Exploring a minibinder for a HigA2-like helix-turn-helix protein

The starting design is a helical minibinder of 92 residues. It rests mainly through its second and fourth helices on the target, a bacterial HigA2-like helix-turn-helix domain-containing protein.

Target sequence: MTRQRFSSVWDAISDTPQEAENMKARAVLMRAINDRLDEFDWSQSTAGANLGLTQPRVSDLRRGKLGKFSLDALMDIAKKVGLTVELKITVDEKCGA

Starting binder sequence: SEYEALKKKFEEARKELKNIKNHSEKDQLKLVKRFIKLALLTGDAKDISKYLQELVKIAPNMSKPVQVFLEDFLEAFKKEKPEIPVKYNINQ

Folding the sequences together gives this model.
Amino acid sequence: MTRQRFSSVWDAISDTPQEAENMKARAVLMRAINDRLDEFDWSQSTAGANLGLTQPRVSDLRRGKLGKFSLDALMDIAKKVGLTVELKITVDEKCGA
Amino acid sequence: SEYEALKKKFEEARKELKNIKNHSEKDQLKLVKRFIKLALLTGDAKDISKYLQELVKIAPNMSKPVQVFLEDFLEAFKKEKPEIPVKYNINQ
Repeated sequence: MTRQRFSSVWDAISDTPQEAENMKARAVLMRAINDRLDEFDWSQSTAGANLGLTQPRVSDLRRGKLGKFSLDALMDIAKKVGLTVELKITVDEKCGA
Repeated sequence: SEYEALKKKFEEARKELKNIKNHSEKDQLKLVKRFIKLALLTGDAKDISKYLQELVKIAPNMSKPVQVFLEDFLEAFKKEKPEIPVKYNINQ
């Protein structure tokens, strides 16, 4: 087996490129959301009220539990913390499109 | 939930890992990738470290190409998540 260098761990283990891209997107959003939450310095109770989440769900979010949040859920939370998401779409030259 | 479904799959994957040397190289790679994915989806640094450390412990039972894959993954993981410790020794 040829040695490989991966730009993201999700590329190494995902069954499809689509899954890898989904997980990368979730990771990017989760990090951006938590950076915003660091700026607000809310208690877990206040964060729950502002985000419409239970306190345990806020704890999962703050700990970075990617498996508990869909991309859709993270987009909703991103809006509530004042993030504007802009998509940059590039063409993969190797797909022959 | 997606997390709870993956957690159940994680327990099933761990049972298969006990007999990894009896699997083909292709099946070993699939099993290793699935176990890593489940570990990463837990999202908790201590759990991730624990589960990846379990995988390293059984690495000698893997075929050589699968061991190389695991080494390459762990190098990428350390660069991406340096705060999560995983001790490994790939010398055979």

Binder helix 2 lies against target Val9, Trp10 and Ile13, while helix 4 follows the target's N-terminal stretch from Arg3 through Phe6 to Ile13. All structures and binding effects here are model predictions, and experiments might show something different. Each binder mutant is made from, and compared with, the best design so far, called the parent sequence.

What does Gly43→Tyr do in the loop after helix 2?

Result: It is predicted to be strongly beneficial. Gly43 only grazes target Arg63, Gly64 and Lys65, and tyrosine finds no lasting partner, but neighbouring binder Asp44 gains a salt bridge to target Arg63. Replacing a flexible glycine may settle the loop. This mutant becomes the parent sequence.

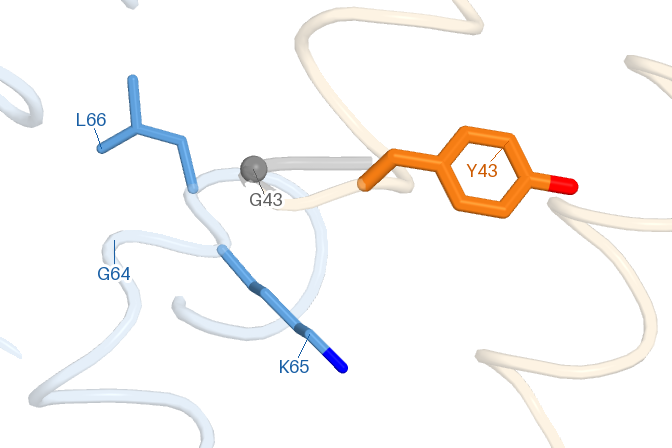
Gly43→Tyr, with the old side chain gray, the new one orange, and target Gly64, Lys65 and Leu66 blue. Here and below, any dashes link polar atoms that lie close in one sampled model; the description keeps to bonds found in a majority of the models.

How does Lys33→Asn fare in helix 2?

Result: The mutation is predicted to be severely damaging and is dropped. Lys33 leans on target Ile13, probably through a hydrocarbon stem that short, polar asparagine lacks. The mutant cannot be placed reliably on the target, so its contacts are unknown.

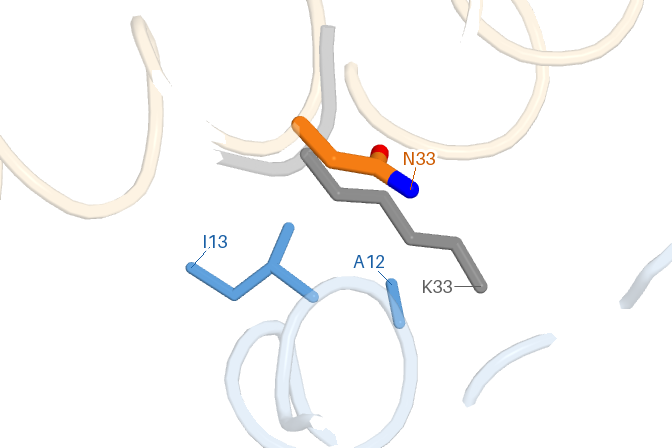
Lys33→Asn beside target Ala12 and Ile13.

What if Leu41→Glu in helix 2 joins Phe69→Thr and Ala76→Met in helix 4?

Result: Together they are predicted to be highly deleterious. Glu41 keeps the backbone hydrogen bond to target Gly67 but puts a charge against target Trp10 and Met23. Thr69 gives up target Phe6 and Ala12, although Met76 reaches both. Binder salt bridges to target Asp15 and Arg3 also disappear. Poorer hydrophobic packing is a plausible cause, with no single mutation isolated.

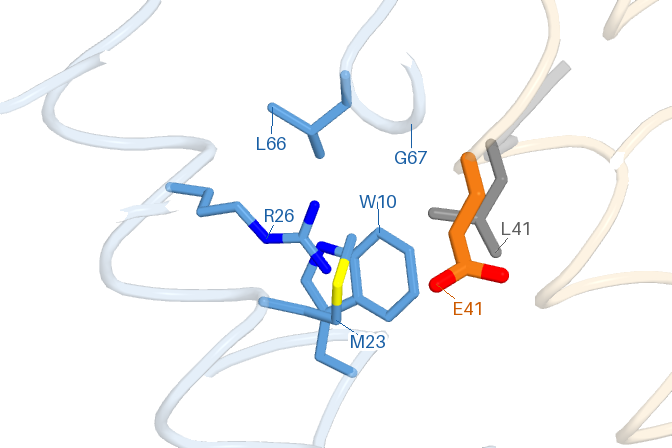
Leu41→Glu among target Trp10, Met23, Arg26 and Gly67.

What follows from Leu6→Gly in helix 1, with Ala76→Val and Glu80→Met in helix 4?

Result: This mutant is predicted to be very damaging. Gly6 loses leucine's contact with target Gly67. Val76 and Met80 both touch target Ser8 and Val9, but Glu80's hydrogen bond to the target Val9 backbone is gone. The added packing apparently cannot make up for these losses.

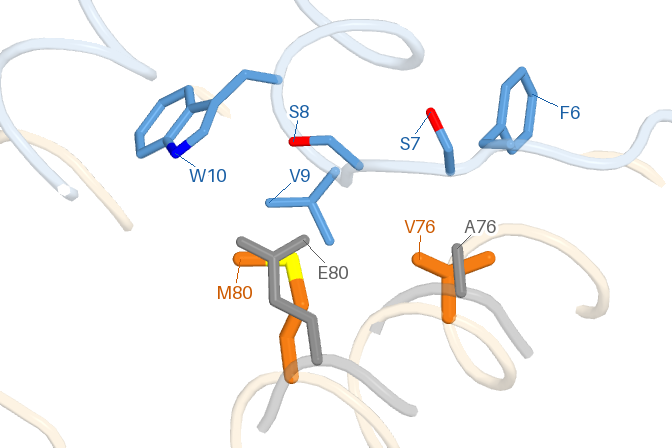
Glu80→Met and Ala76→Val along target Phe6 to Trp10.

How about Ile36→Val and Leu40→Phe in helix 2, plus Asp72→Arg in helix 4?

Result: A large deleterious effect is predicted, and no dependable binding arrangement emerges. In the parent sequence, Ile36 meets target Ile13 and Leu40 meets target Trp10. Asp72 pairs with target Arg3 and hydrogen bonds to the target Gln4 backbone. Arginine could repel Arg3, though the resized hydrophobic residues may also matter.

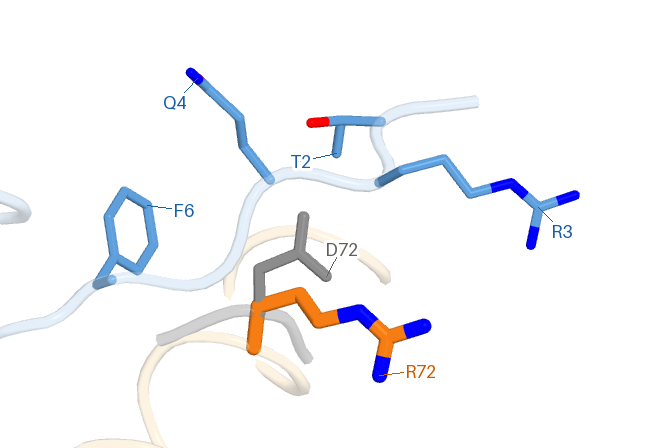
Asp72→Arg near target Arg3, Gln4 and Phe6.

What happens with Leu6→Pro and Glu80→Ile?

Result: The pair is predicted to be severely damaging. Pro6 loses target Gly67 and may distort helix 1, while Ile80 touches target Ser8 but cannot supply the hydrogen bond to target Val9. The binder shifts, bringing its Phe73 to target Ala12 and its Glu83 to target Ser8.

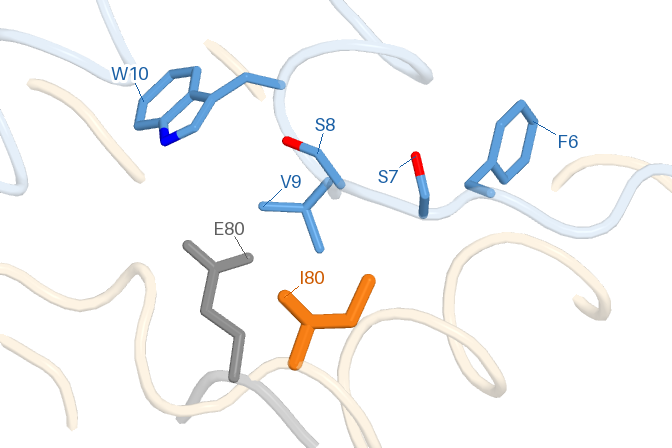
Glu80→Ile beside target Ser8, Val9 and Trp10.

What do Tyr3→Gln in helix 1 and Asp44→Glu in the loop after helix 2 change?

Result: They are predicted to be neutral, and the parent sequence stays. Gln3 rests on target Lys68 as tyrosine does, and Glu44 preserves the salt bridge to target Arg63, suggesting that either acid can serve.

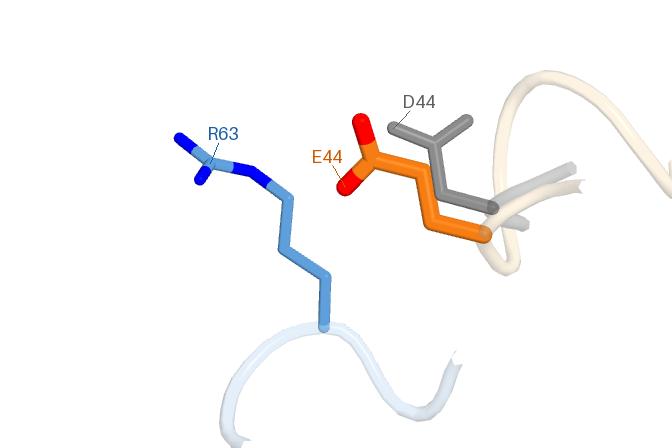
Asp44→Glu with target Arg63.

What comes of Lys37→Glu in helix 2, with Lys64→Leu and Glu71→Asp in helix 4?

Result: The combination is predicted to be deleterious. Lys37 forms salt bridges with target Asp15 and Glu19. Glu37 still touches target Ile13 but sets a negative charge near Glu19, a likely penalty. Leu64 also loses lysine's contact with target Met1, while Asp71 retains the bridge to target Arg3.

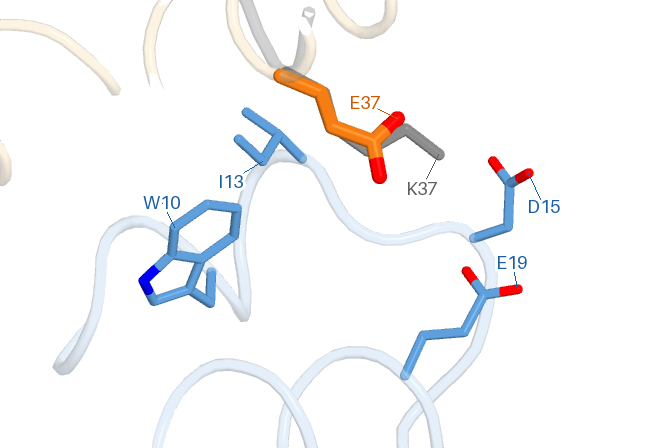
Lys37→Glu near target Ile13, Asp15 and Glu19.

How does the binder respond to Leu40→His, with Pro65→Asp and Phe77→Ile in helix 4?

Result: The mutant is predicted to be highly damaging, which the contacts do not explain. His40 still meets target Trp10, Ile77 still meets target Val9, and Asp65 sits more firmly on target Met1 than proline does. Polar histidine may be a poorer partner for the tryptophan ring.

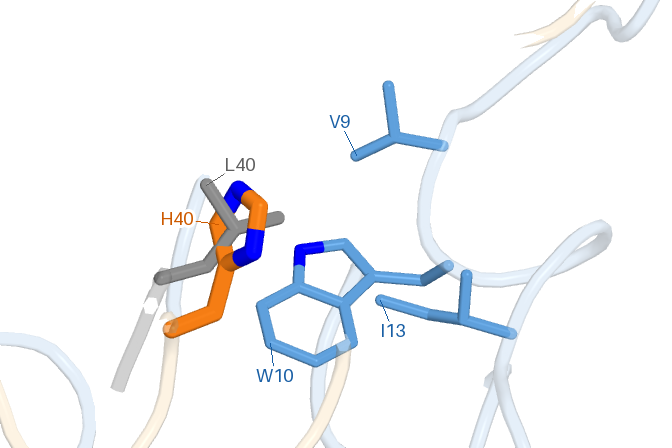
Leu40→His among target Val9, Trp10 and Ile13.

What about Leu41→Met, Pro65→Gly and Glu71→Ile?

Result: These are predicted to be advantageous, and all three enter the parent sequence. Met41 keeps target Trp10 and the backbone hydrogen bond to target Gly67, though not the contact with target Met23. Gly65, like proline, only brushes target Met1. Ile71 surrenders the salt bridge to target Arg3, while binder Asp72 gains contact with target Phe6. That bridge appears dispensable, but the source of the gain is unclear.

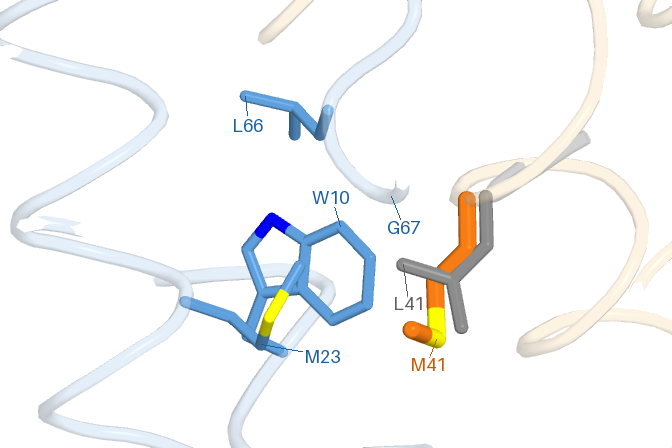
Leu41→Met among target Trp10, Met23 and Gly67.

Where do Lys33→Ile, Met41→Tyr and Phe77→Ile lead?

Result: They are predicted to be strongly deleterious, leaving no trustworthy model of the complex. In the parent sequence, Lys33 touches target Ile13, Met41 target Trp10 and Gly67, and Phe77 target Val9. A rigid ring may fit position 41 poorly, but the other two positions have also changed in damaging mutants.

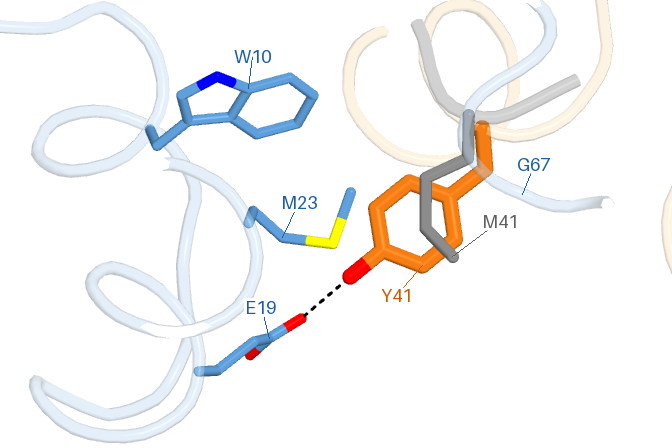
Met41→Tyr among target Trp10, Glu19, Met23 and Gly67.

What is the effect of Leu38→Thr in helix 2 and Lys81→Tyr in the loop after helix 4?

Result: The pair is predicted to be beneficial and joins the parent sequence. Neither residue at position 38 holds a target contact. Lys81 sits near the like charge of target Arg31, whereas Tyr81 lies against that arginine and hydrogen bonds to target Trp10. Binder Met41 reaches target Met23, and binder Glu80 moves its packing from target Val9 to Ser8, adding a hydrogen bond there. Tyrosine plausibly turns repulsion into attraction, though Thr38 may contribute indirectly.

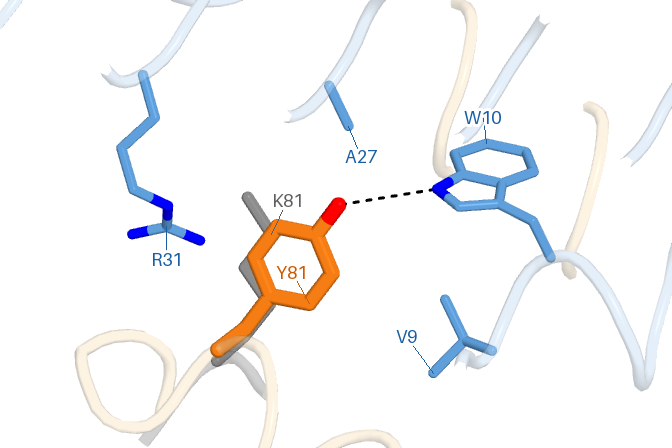
Lys81→Tyr near target Trp10, Ala27 and Arg31.

What does Leu29→Lys do in helix 2?

Result: It is predicted to be tolerated, without gain, and is not kept. A glancing contact with target Met1 gives way to one with target Gln4, as might be expected at the interface's edge.

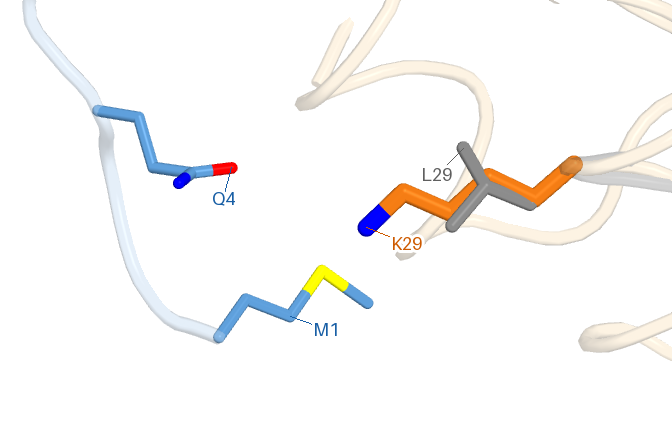
Leu29→Lys with target Met1 and Gln4.

How do Ala5→Arg in helix 1 and Asp47→Glu in helix 3 fare?

Result: The predicted effect is neutral, so neither is carried forward. Position 5 stays clear of the target, while the longer Glu47 gains a salt bridge to target Arg63. It may add little because binder Asp44 already pairs with that arginine.

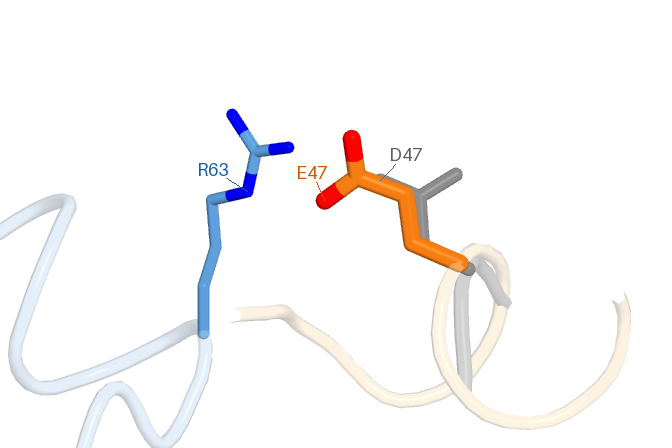
Asp47→Glu with target Arg63.

What if Tyr3→Asp and Glu80→Leu accompany Glu25→Phe in helix 2?

Result: This mutant is predicted to be severely damaging, and its placement is uncertain. In the parent sequence, Tyr3 rests on target Lys65 and Lys68, and Glu25 hardly reaches target Met1. Glu80 hydrogen bonds to target Ser8 and the Val9 backbone. Leucine's side chain cannot do so, which may account for part of the loss.

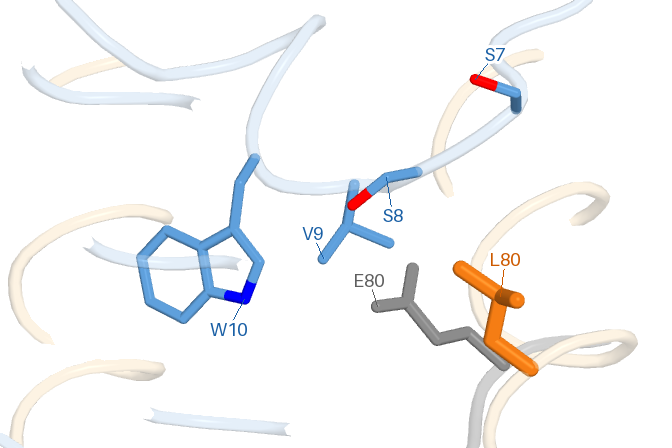
Glu80→Leu, overlaid on the parent sequence's pose, beside target Ser7 to Trp10.

What happens with Tyr3→Phe and Arg14→Lys in helix 1, plus Asn61→Leu in helix 3?

Result: They are predicted to be neutral, leaving the parent sequence unchanged. Phe3 keeps target Lys68 but loses target Lys65, and positions 14 and 61 have no persistent target partner before or after. The tyrosine hydroxyl seems unnecessary.

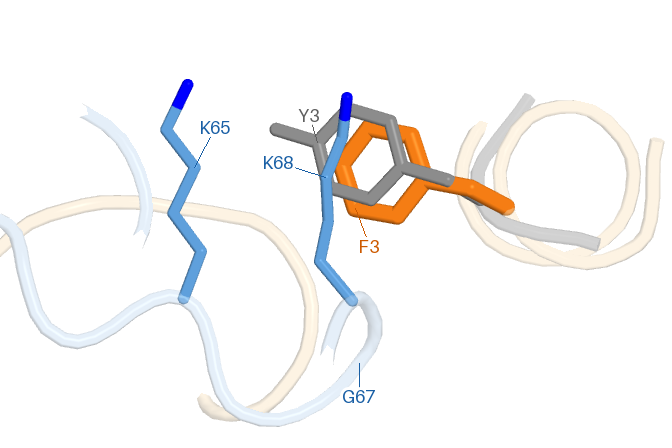
Tyr3→Phe near target Lys65, Gly67 and Lys68.

The best design overall carries Leu38→Thr, Leu41→Met, Gly43→Tyr, Pro65→Gly, Glu71→Ile and Lys81→Tyr. Together they are predicted to be highly advantageous over the start, with a confidently modelled interface.

Final binder sequence: SEYEALKKKFEEARKELKNIKNHSEKDQLKLVKRFIKTALMTYDAKDISKYLQELVKIAPNMSKGVQVFLIDFLEAFKKEYPEIPVKYNINQ

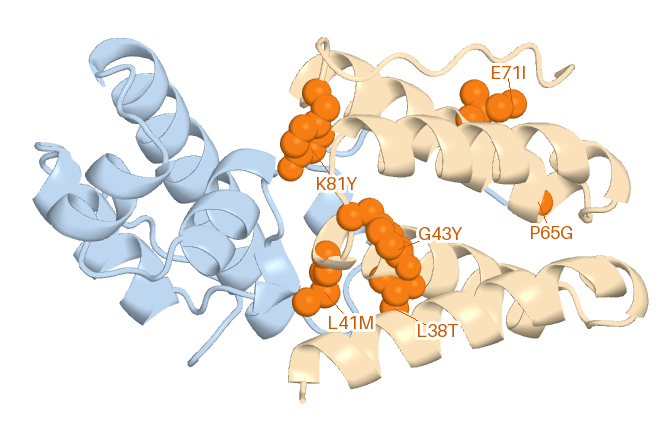
The final complex, with the target pale blue, the binder pale orange and side chains that differ from the start as orange spheres.

The predictions favor a binder that covers target Phe6, Val9, Trp10 and Ile13 with nonpolar side chains, here Ile36, Leu40, Phe69, Phe73, Ala76, Phe77 and the stem of Lys33. Binder position 41 suits methionine or leucine, with its backbone bonded to target Gly67. Around this core, they favor binder Lys37 facing target Asp15 and Glu19, an acid at 44 facing target Arg63, Asp72 facing target Arg3, and Glu80 hydrogen bonding to target Ser8 and Val9. Tyrosine is favored at binder position 43, apparently indirectly, and at 81 in company with Thr38.

They disfavor asparagine at binder position 33. Reversed charges at 37 or 72, polar residues at 40, 41 or 69, glycine or proline at 6, isoleucine at 77 and nonpolar residues at 80 also look worth avoiding, although each appears only alongside other mutations.